The target was a PadR family transcriptional regulator from Faecalibaculum rodentium. The site engaged by the antibody Fv combined a largely hydrophobic helical patch with a loop rich in glycine and basic residues.

Target sequence: MYENDLPLTESMFYILLALHEPRHGYAITQAVEQMTCSRVKLGAGTLYGALKTMQKKGWIEPCGEAPGSRGKKEYRLTREGSEVFEAETERMKEALKNAERVL

Starting Fv: VH: EVKLDETGGGLVQPGRPMKLSCVASGFDFVFAEMNWVRQSPEKGLEWVAQIFLNDDEIETYYSDSVKGRFTISRDDSKSSVYLQMNNLRAEDMGIYYCTSDQLDDQYWGQGTLVTVSA VL: DVVMTQTPLSLPVSLGDQASISCRSSQSLDNSNGKAYVHWYLQKPGQSPKLLIYKVSNRASGVPDRFSGSGSGTDFTLKISRVEAEDLGVYFCSQSTKDSTTFGGGTKLEIK

Folding the sequences together gives this model.
């Protein structure tokens, strides 16, 4: 069902991974930076551009506001977002399995 | 290392304006929640104003005591936040701190003194 | 606005004593998504405040484990299990909600 959506950009993949817990934008960048040992650093333009695209695709949705001083907008995965993430993960497993033939 | 460096304080007469500046380094300024907090002997610590990026829009908030008189702003190219203070009153006197909230961390500058005296 | 009432105003101690500081809010700060946004700060003479505890019970980076925070609803407590000379100064609590940030009036921790 998601063949025309794959492969994901690296930014989209890690944003979807970070959104397995609801997060606001800055929290997404910090989670991605942490899990990639600072290899993937998302600037505001890249982040919010990707969030807008994925929201239009129905993969993420707003889900309230972060607790705190001013309540930043948070996002969460939809069912479709979880499914496309799983499809990308399976695509990467297949690629790795094939690459192991020569490694 | 995070560094916040406030400037612009000094002596000002009641009713006159003053502009504070805070230059920041050591963190991703665009995403930070930036605040001005003031401290006086009479009122202790008081939050004054906040500016931050929410989604893709800059939002500002003010305490009721300064609303309409103070304006917070920022310049991302200079990693700087500003506080324009108009119509200063005696009750605005104090040490003004620039602060940065970053997820689970919070940093404070050393402060700049604002004295309001005839 | 939420009022934070801090007690005591002054807390004389001997080094090595346990210390306990209380903040009470004028309304419940309970948060369905986690801990309330109640924070604790230490201000040493001539310095700006520094964060000790965030979201009720989490120690900020570099803060020794002799500092602990607890509480819920309207009642919040900072404890120092064994006071050291470097712990002397004025302690503040704060709360943040969607609409406000307010601070307690401070507690001076000082030698008897």
């Amino acid at each position: 069902m998601y063949e025309n959506d794959l492969p994901l950009t690296e930014s989209m993949f890690y944003i979807l991974l970070a959104l397995h817990e609801p997060r606001h934008g800055y929290a997404i960048t910090q989670a991605v930076e942490q899990m990639t040992c600072s290899r993937v650093k998302l600037g505001a333009g890249t982040l919010y551009g990707a969030l807008k695209t994925m929201q239009k695709k129905g993969w993420i949705e707003p889900c309230g506001e972060a607790p705190g001083s001013r309540g930043k907008k948070e996002y969460r995965l939809t069912r479709e977002g979880s499914e496309v993430f799983e499809a990308e993960t399976e695509r990467m497993k297949e690629a790795l399995k094939n690459a192991e033939r020569v490694l | 290392e995070v560094k916040l460096d406030e400037t612009g304080g000094g002596l000002v007469q009641p009713g006159r304006p003053m502009k504070l500046s805070c230059v920041a380094s050591g963190f991703d300024f665009v995403f930070a929640e930036m605040n001005w907090v003031r401290q006086s002997p009479e009122k202790g610590l008081e939050w004054v104003a906040q500016i931050f990026l929410n989604d893709d829009e800059i939002e500002t908030y003010y305490s009721d005591s300064v609303k309409g008189r103070f304006t917070i702003s920022r310049d991302d190219s200079k990693s700087s936040v500003y506080l324009q203070m108009n119509n200063l009153r005696a009750e605005d006197m104090g040490i003004y701190y620039c602060t940065s909230d970053q997820l689970d961390d919070q940093y404070w500058g050393q402060g700049t003194l604002v004295t309001v005296s005839a | 606005d939420v009022v934070m009432t801090q007690t005591p105003l002054s807390l004389p101690v001997s080094l090595g004593d346990q210390a306990s500081i209380s903040c009470r809010s004028s309304q419940s700060l309970d948060n369905s998504n986690g801990k309330a946004y109640v924070h604790w700060y230490l201000q040493k003479p001539g310095q700006s405040p520094k964060l000790l505890i965030y979201k009720v019970s989490n120690r900020a980076s570099g803060v020794p484990d002799r500092f602990s925070g607890s509480g819920s609803g309207t009642d919040f407590t900072l404890k120092i299990s064994r006071v050291e000379a470097e712990d002397l100064g004025v302690y503040f609590c704060s709360q943040s909600t969607k609409d406000s940030t307010t601070f307690g009036g401070g507690t001076k921790l000082e030698i008897k």

All structures here were predicted, and every effect on binding was judged by computation from the modelled interface, not measured. Binder residues carry H: or L: for the heavy or light chain, target residues have no prefix, and numbering is sequential along each chain.

At the start, H:Phe31 lay against the helical patch around Tyr26 and Ala44, while both chains met the loop from Glu65 to Lys72. Each round was built on and compared with the best design so far, called the reference.

Round 1 combined H:Val30 to Pro, H:Asn54 to Ile, L:Lys98 to His and L:Asp99 to Leu, and was computed to be strongly unfavorable. H:Asn54 had hydrogen-bonded to the Lys73 backbone and L:Lys98 had paired with Glu65, while the other two only grazed the target. Losing those polar links may have mattered, but the variant could not be placed reliably.

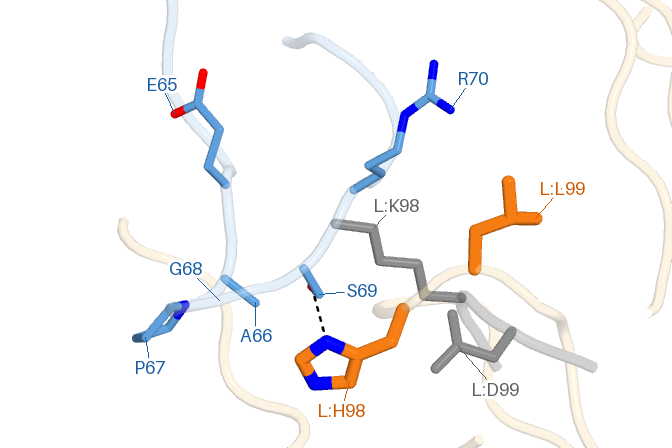
L:Lys98 to His and L:Asp99 to Leu near Glu65 through Arg70, with old side chains gray, new ones orange and target residues blue. Throughout, dashed lines are the polar contacts of just the one model drawn; the text goes by what most predictions agree on, which may be fewer bonds.

In round 2, H:Asn54 to Tyr was computed to be unfavorable. Besides its backbone hydrogen bond, this CDR-H2 asparagine had rested against Lys72. A large ring may not have fitted there, though no dependable pose was available to confirm it.

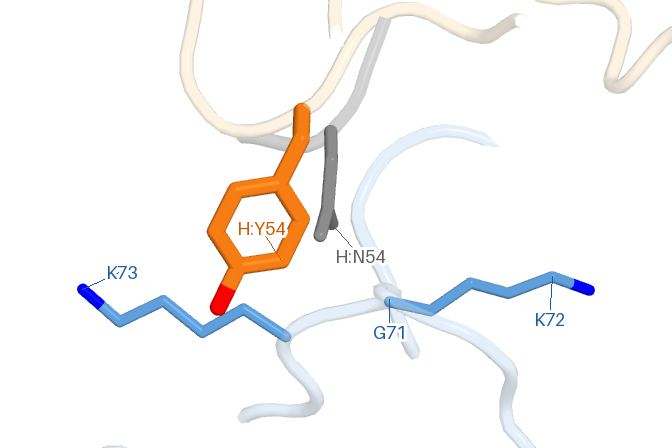
H:Asn54 to Tyr beside Gly71, Lys72 and Lys73.

H:Phe31 to Trp, in round 3, was computed to be favorable and became the reference. The larger CDR-H1 ring kept Tyr26, Thr29, Ala44, Leu47 and Tyr48, and exchanged Gly43 for Gly25. The patch seemed to welcome a broad aromatic face.

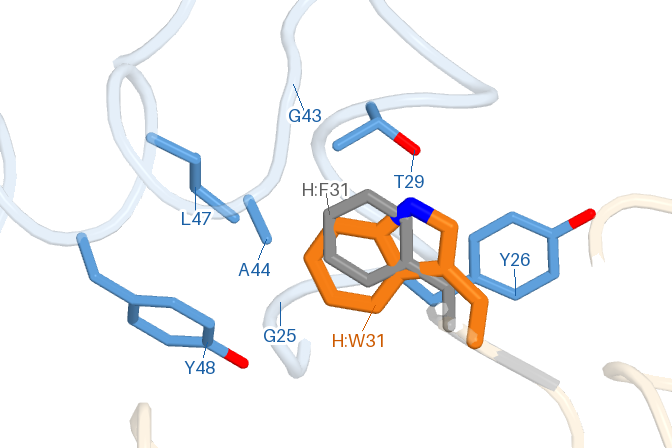
H:Phe31 to Trp among Tyr26, Thr29, Ala44, Leu47 and Tyr48.

Round 4 tried L:Thr101 to Asp, which was computed to be neutral and was not kept. In CDR-L3, a hydrogen bond to Arg70 became a salt bridge. The cost of stripping water from a carboxylate may have cancelled the added attraction.

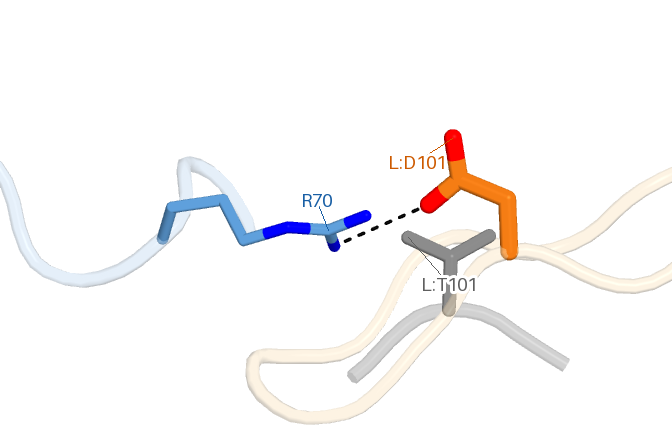
L:Thr101 to Asp next to Arg70.

Round 5 brought H:Trp31 to Phe, H:Gln50 to Ser, H:Asn54 to Asp and L:Thr97 to Gln, a set computed to be strongly favorable and carried forward whole. The restored phenylalanine covered the helical patch, the smaller H:Ser50 still hydrogen-bonded to Arg70, and L:Gln97 only brushed that arginine. H:Asp54 preserved the contacts with Lys72 and Lys73 while adding negative charge beside them. Better charge matching and more room for Arg70 were plausible causes, but no replacement was isolated.

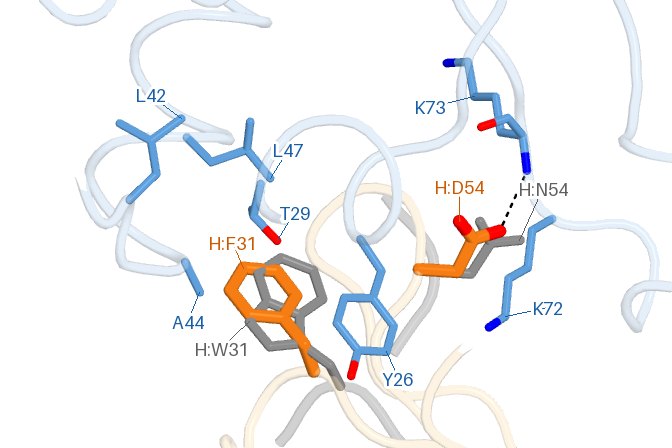
H:Trp31 to Phe and H:Asn54 to Asp, with Tyr26, Ala44, Lys72 and Lys73.

Together, H:Asn35 to Val, H:Leu53 to Val, H:Asp54 to Glu and H:Leu103 to Gln were computed to be highly unfavorable in round 6. H:Leu53 had leaned on Tyr48, and H:Leu103 of CDR-H3 on Tyr26 and Gln30. Shortening one, making the other polar, lengthening the aspartate or altering H:Asn35 near Arg70 could each have hurt; without a trustworthy pose, the cause stayed open.

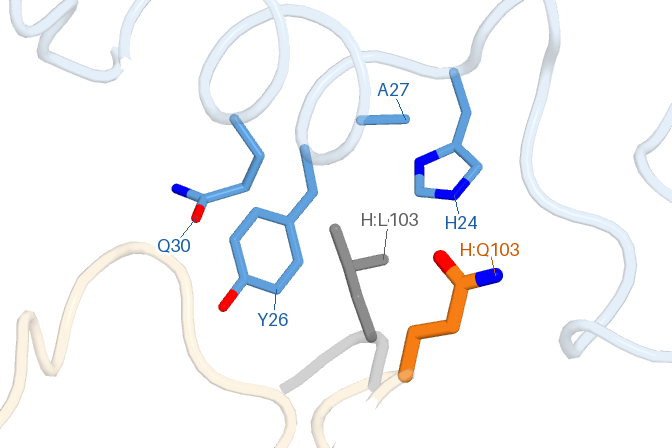
H:Leu103 to Gln near Tyr26, Ala27 and Gln30, with the variant laid onto the earlier design's pose.

In round 7, H:Phe31 to Ser was computed to be strongly unfavorable. Serine reached only Tyr26, giving up Thr29, Gly43, Ala44 and Leu47. A small polar group presumably left this hydrophobic surface poorly covered.

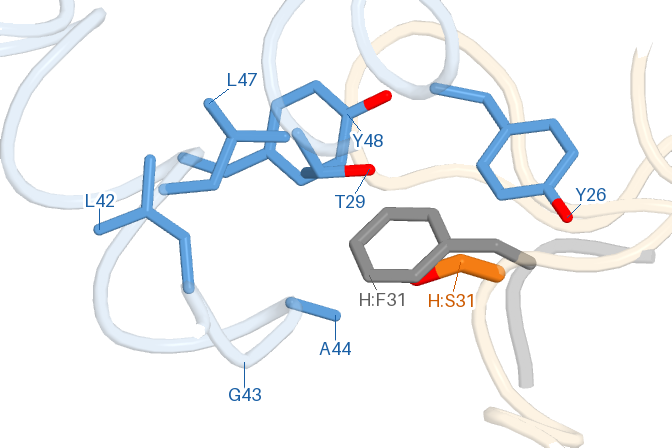
H:Phe31 to Ser facing Tyr26, Thr29, Ala44 and Leu47.

L:Tyr37 to Gln made little computed difference in round 8, so tyrosine stayed. Glutamine still touched Gly68 but lost both the packing against Pro67 and the hydrogen bond to its backbone. Those CDR-L1 contacts apparently contributed little.

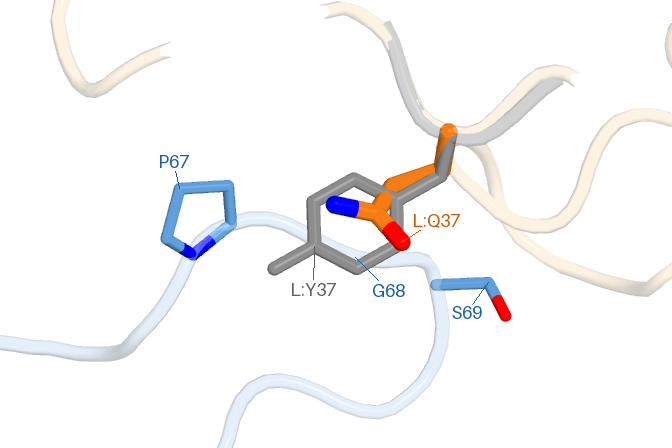
L:Tyr37 to Gln alongside Pro67, Gly68 and Ser69.

Round 9, L:Ser100 to Gly, was computed to be unfavorable. Both residues merely skimmed Arg70, so contacts did not explain the result. Glycine may have made CDR-L3 too flexible.

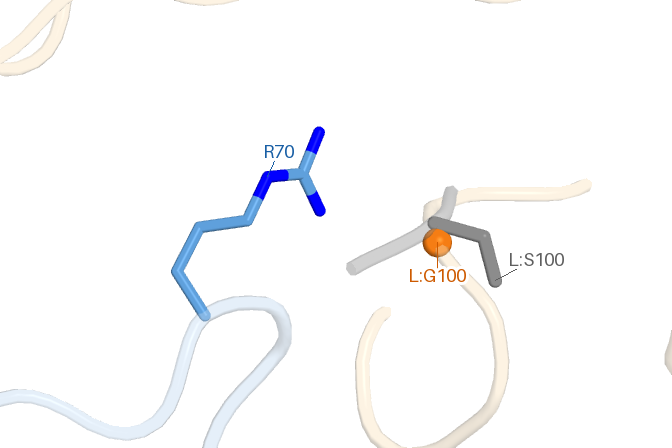
L:Ser100 to Gly near Arg70.

For round 10, H:Glu33 to Trp was computed to be very unfavorable. The CDR-H1 glutamate had formed a salt bridge with Arg70. Tryptophan instead lay against Arg70, Gly71 and Lys72, the pose shifted, and H:Phe52 lost its hold on both basic residues. Bulk seemed a poor substitute for charge here.

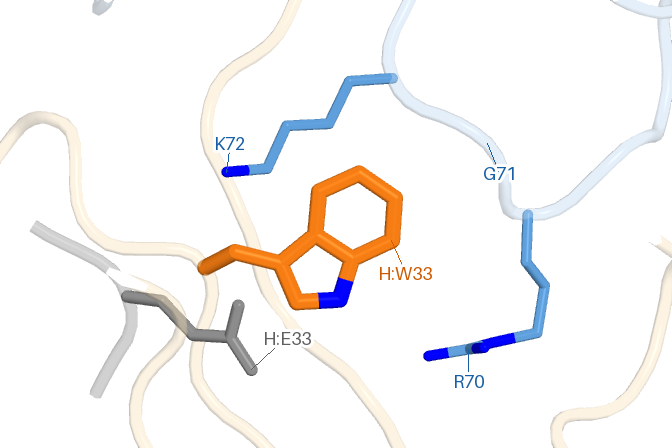
H:Glu33 to Trp by Arg70, Gly71 and Lys72.

The replacement in round 11, H:Phe52 to Trp, was computed to be unfavorable. Either ring rested on Arg70 and Lys72, leaving no lost contact to blame. Phenylalanine may simply have fitted their long side chains better.

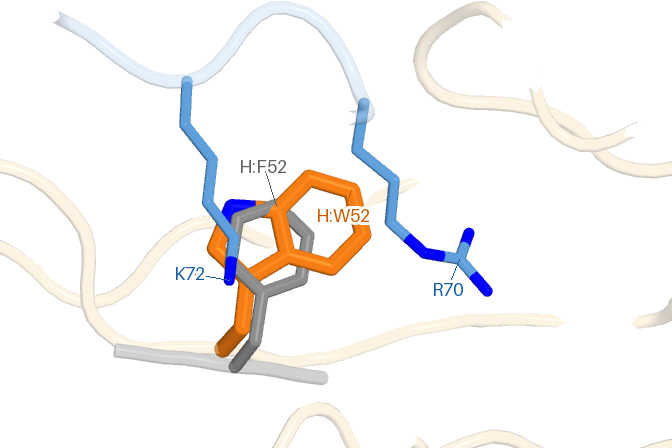
H:Phe52 to Trp against Arg70 and Lys72.

Round 12 introduced L:Ser96 to Arg, with a neutral computed effect that left the reference unchanged. Serine had scarcely reached Gly68, whereas arginine hydrogen-bonded to its backbone and pressed against Arg70. Repulsion between the arginines, and loss of the bond from L:Tyr37 to Pro67, may have offset those gains.

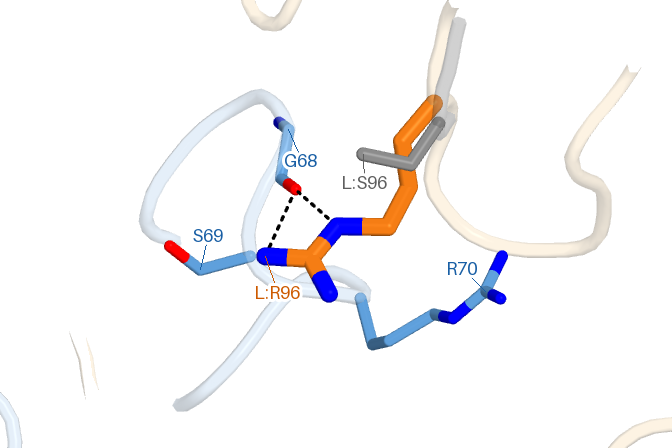
L:Ser96 to Arg beside Gly68, Ser69 and Arg70.

Pairing H:Ser50 to Glu with L:Asn33 to Tyr in round 13 was computed to be strongly unfavorable. The glutamate gained a salt bridge to Arg70, and the tyrosine settled on Pro67. However, H:Glu33 and L:Thr101 lost their polar links to Arg70, and L:Asn31 lost Pro67. The new contacts may have displaced more useful ones.

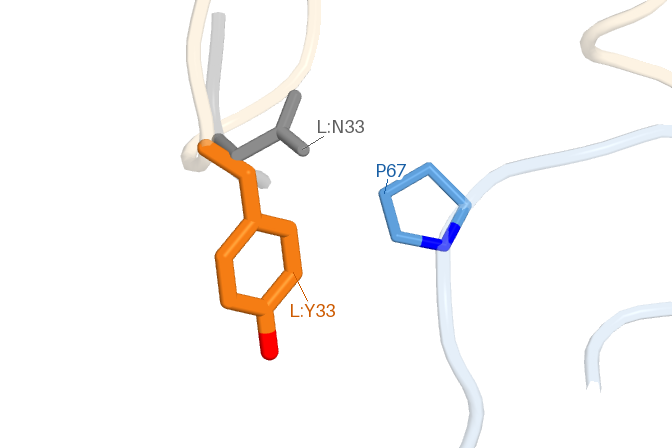
L:Asn33 to Tyr next to Pro67.

In round 14, H:Asp56 to Trp with L:Lys98 to Glu was computed to be highly unfavorable. Tryptophan kept Tyr48 and added Gly45, but removed an acid that had paired with Lys52 in the starting design. The light-chain charge reversal abolished the Glu65 salt bridge and the Gly71 contact. That was a plausible cost, although the two effects could not be separated.

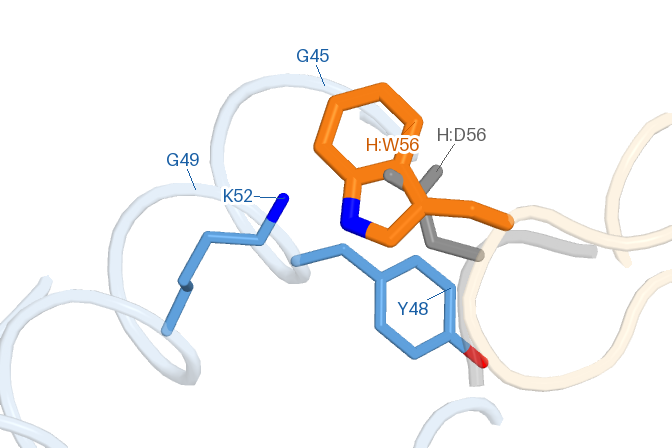
H:Asp56 to Trp near Gly45, Tyr48 and Lys52.

H:Leu53 to Phe was computed to be unfavorable in round 15. The ring retained Tyr48 and also reached Ala44, so the contacts offered no clear reason. Leucine's branched shape perhaps suited the helix surface better than a rigid ring.

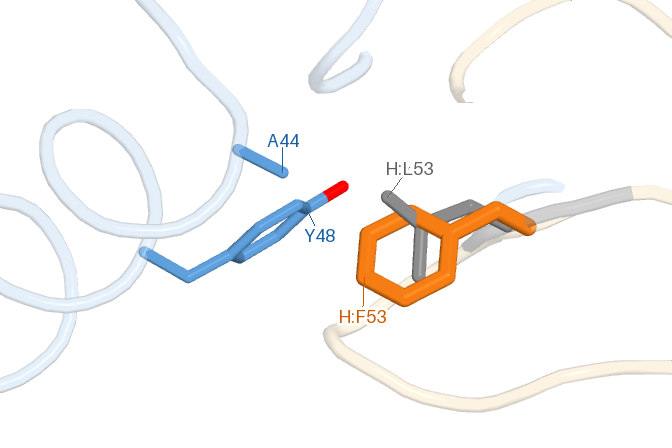
H:Leu53 to Phe with Ala44 and Tyr48.

Round 16 tested H:Phe31 to Thr, and the computed effect was strongly unfavorable. Threonine held Tyr26 and Ala44 but not Thr29, Gly43 or Leu47, and a new hydrogen bond from H:Gln102 to Tyr26 did not compensate. As with serine, the likely problem was too little hydrophobic bulk.

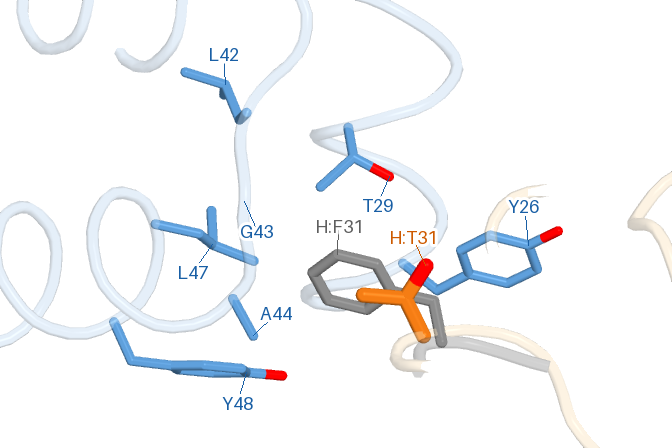
H:Phe31 to Thr among Tyr26, Thr29, Ala44 and Leu47.

In round 17, L:Ser96 to Leu was computed to be favorable and entered the reference. Where serine had hardly met the loop, leucine nestled against Ser69 and Arg70, although L:Tyr37 again lost its bond to Pro67. Leucine probably filled the space without the repulsion that arginine had brought.

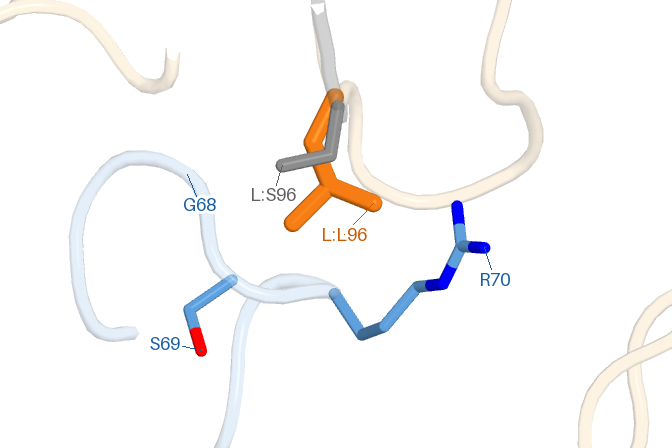
L:Ser96 to Leu by Gly68, Ser69 and Arg70.

Round 18 joined H:Asp28 to Arg with L:Tyr37 to Ala; the pair was computed to be favorable and was kept. The aspartate had made no lasting contact, whereas arginine formed a salt bridge with the target's Glu33, lay along Lys41 and hydrogen-bonded to the Leu42 backbone. Alanine retained Gly68 but gave up Pro67 and Ser69, and H:Glu33 gained a salt bridge to Lys72. The new CDR-H1 contacts offered a possible explanation, but neither replacement was tested alone.

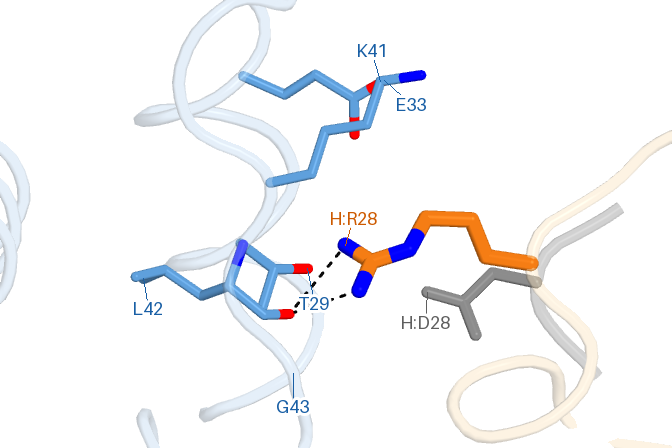
H:Asp28 to Arg near the target's Glu33, Lys41 and Leu42.

This design was the best overall, and its computed binding was far more favorable than that of the start. It carried H:Arg28, H:Ser50, H:Asp54, L:Ala37, L:Leu96 and L:Gln97.

Final Fv: VH: EVKLDETGGGLVQPGRPMKLSCVASGFRFVFAEMNWVRQSPEKGLEWVASIFLDDDEIETYYSDSVKGRFTISRDDSKSSVYLQMNNLRAEDMGIYYCTSDQLDDQYWGQGTLVTVSA VL: DVVMTQTPLSLPVSLGDQASISCRSSQSLDNSNGKAAVHWYLQKPGQSPKLLIYKVSNRASGVPDRFSGSGSGTDFTLKISRVEAEDLGVYFCSQLQKDSTTFGGGTKLEIK

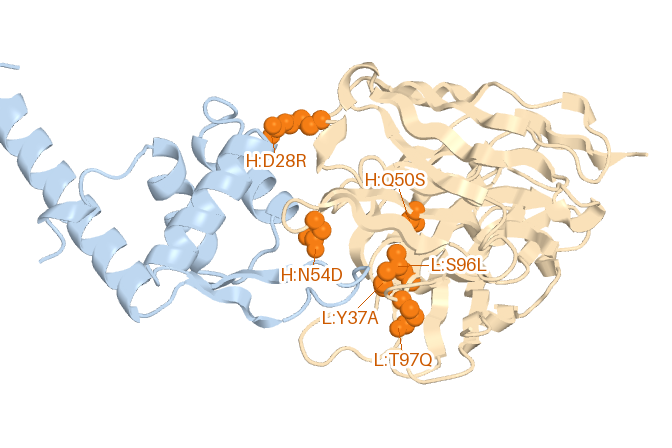
The whole final complex, with the target pale blue, the binder pale orange and side chains that differ from the start as orange spheres.

On the helical side, the predictions favored an aromatic ring at H:31 and leucine at H:53 against Tyr48, with H:Leu103 and H:Arg28 extending the best design's interface. Around Arg70, Lys72 and Lys73, they favored an acidic surround of H:Glu33, H:Asp54 and H:Asp55, hydrophobic packing from H:Phe52 and L:Leu96, and a small polar residue at H:50. L:Lys98 and H:Asp56 supplied outer salt bridges to Glu65 and Lys52. Several of these preferences rested only on grouped replacements or modelled contacts, and L:37 did not need its ring.

The predictions argued against small polar residues at H:31, larger aromatics at H:33 and H:52 through H:54, and glycine at L:100. More tentatively, they disfavored acids at H:50 and L:98. Added contacts tended to help where the binder had scarcely reached the target, and seldom where they disturbed partners already in place.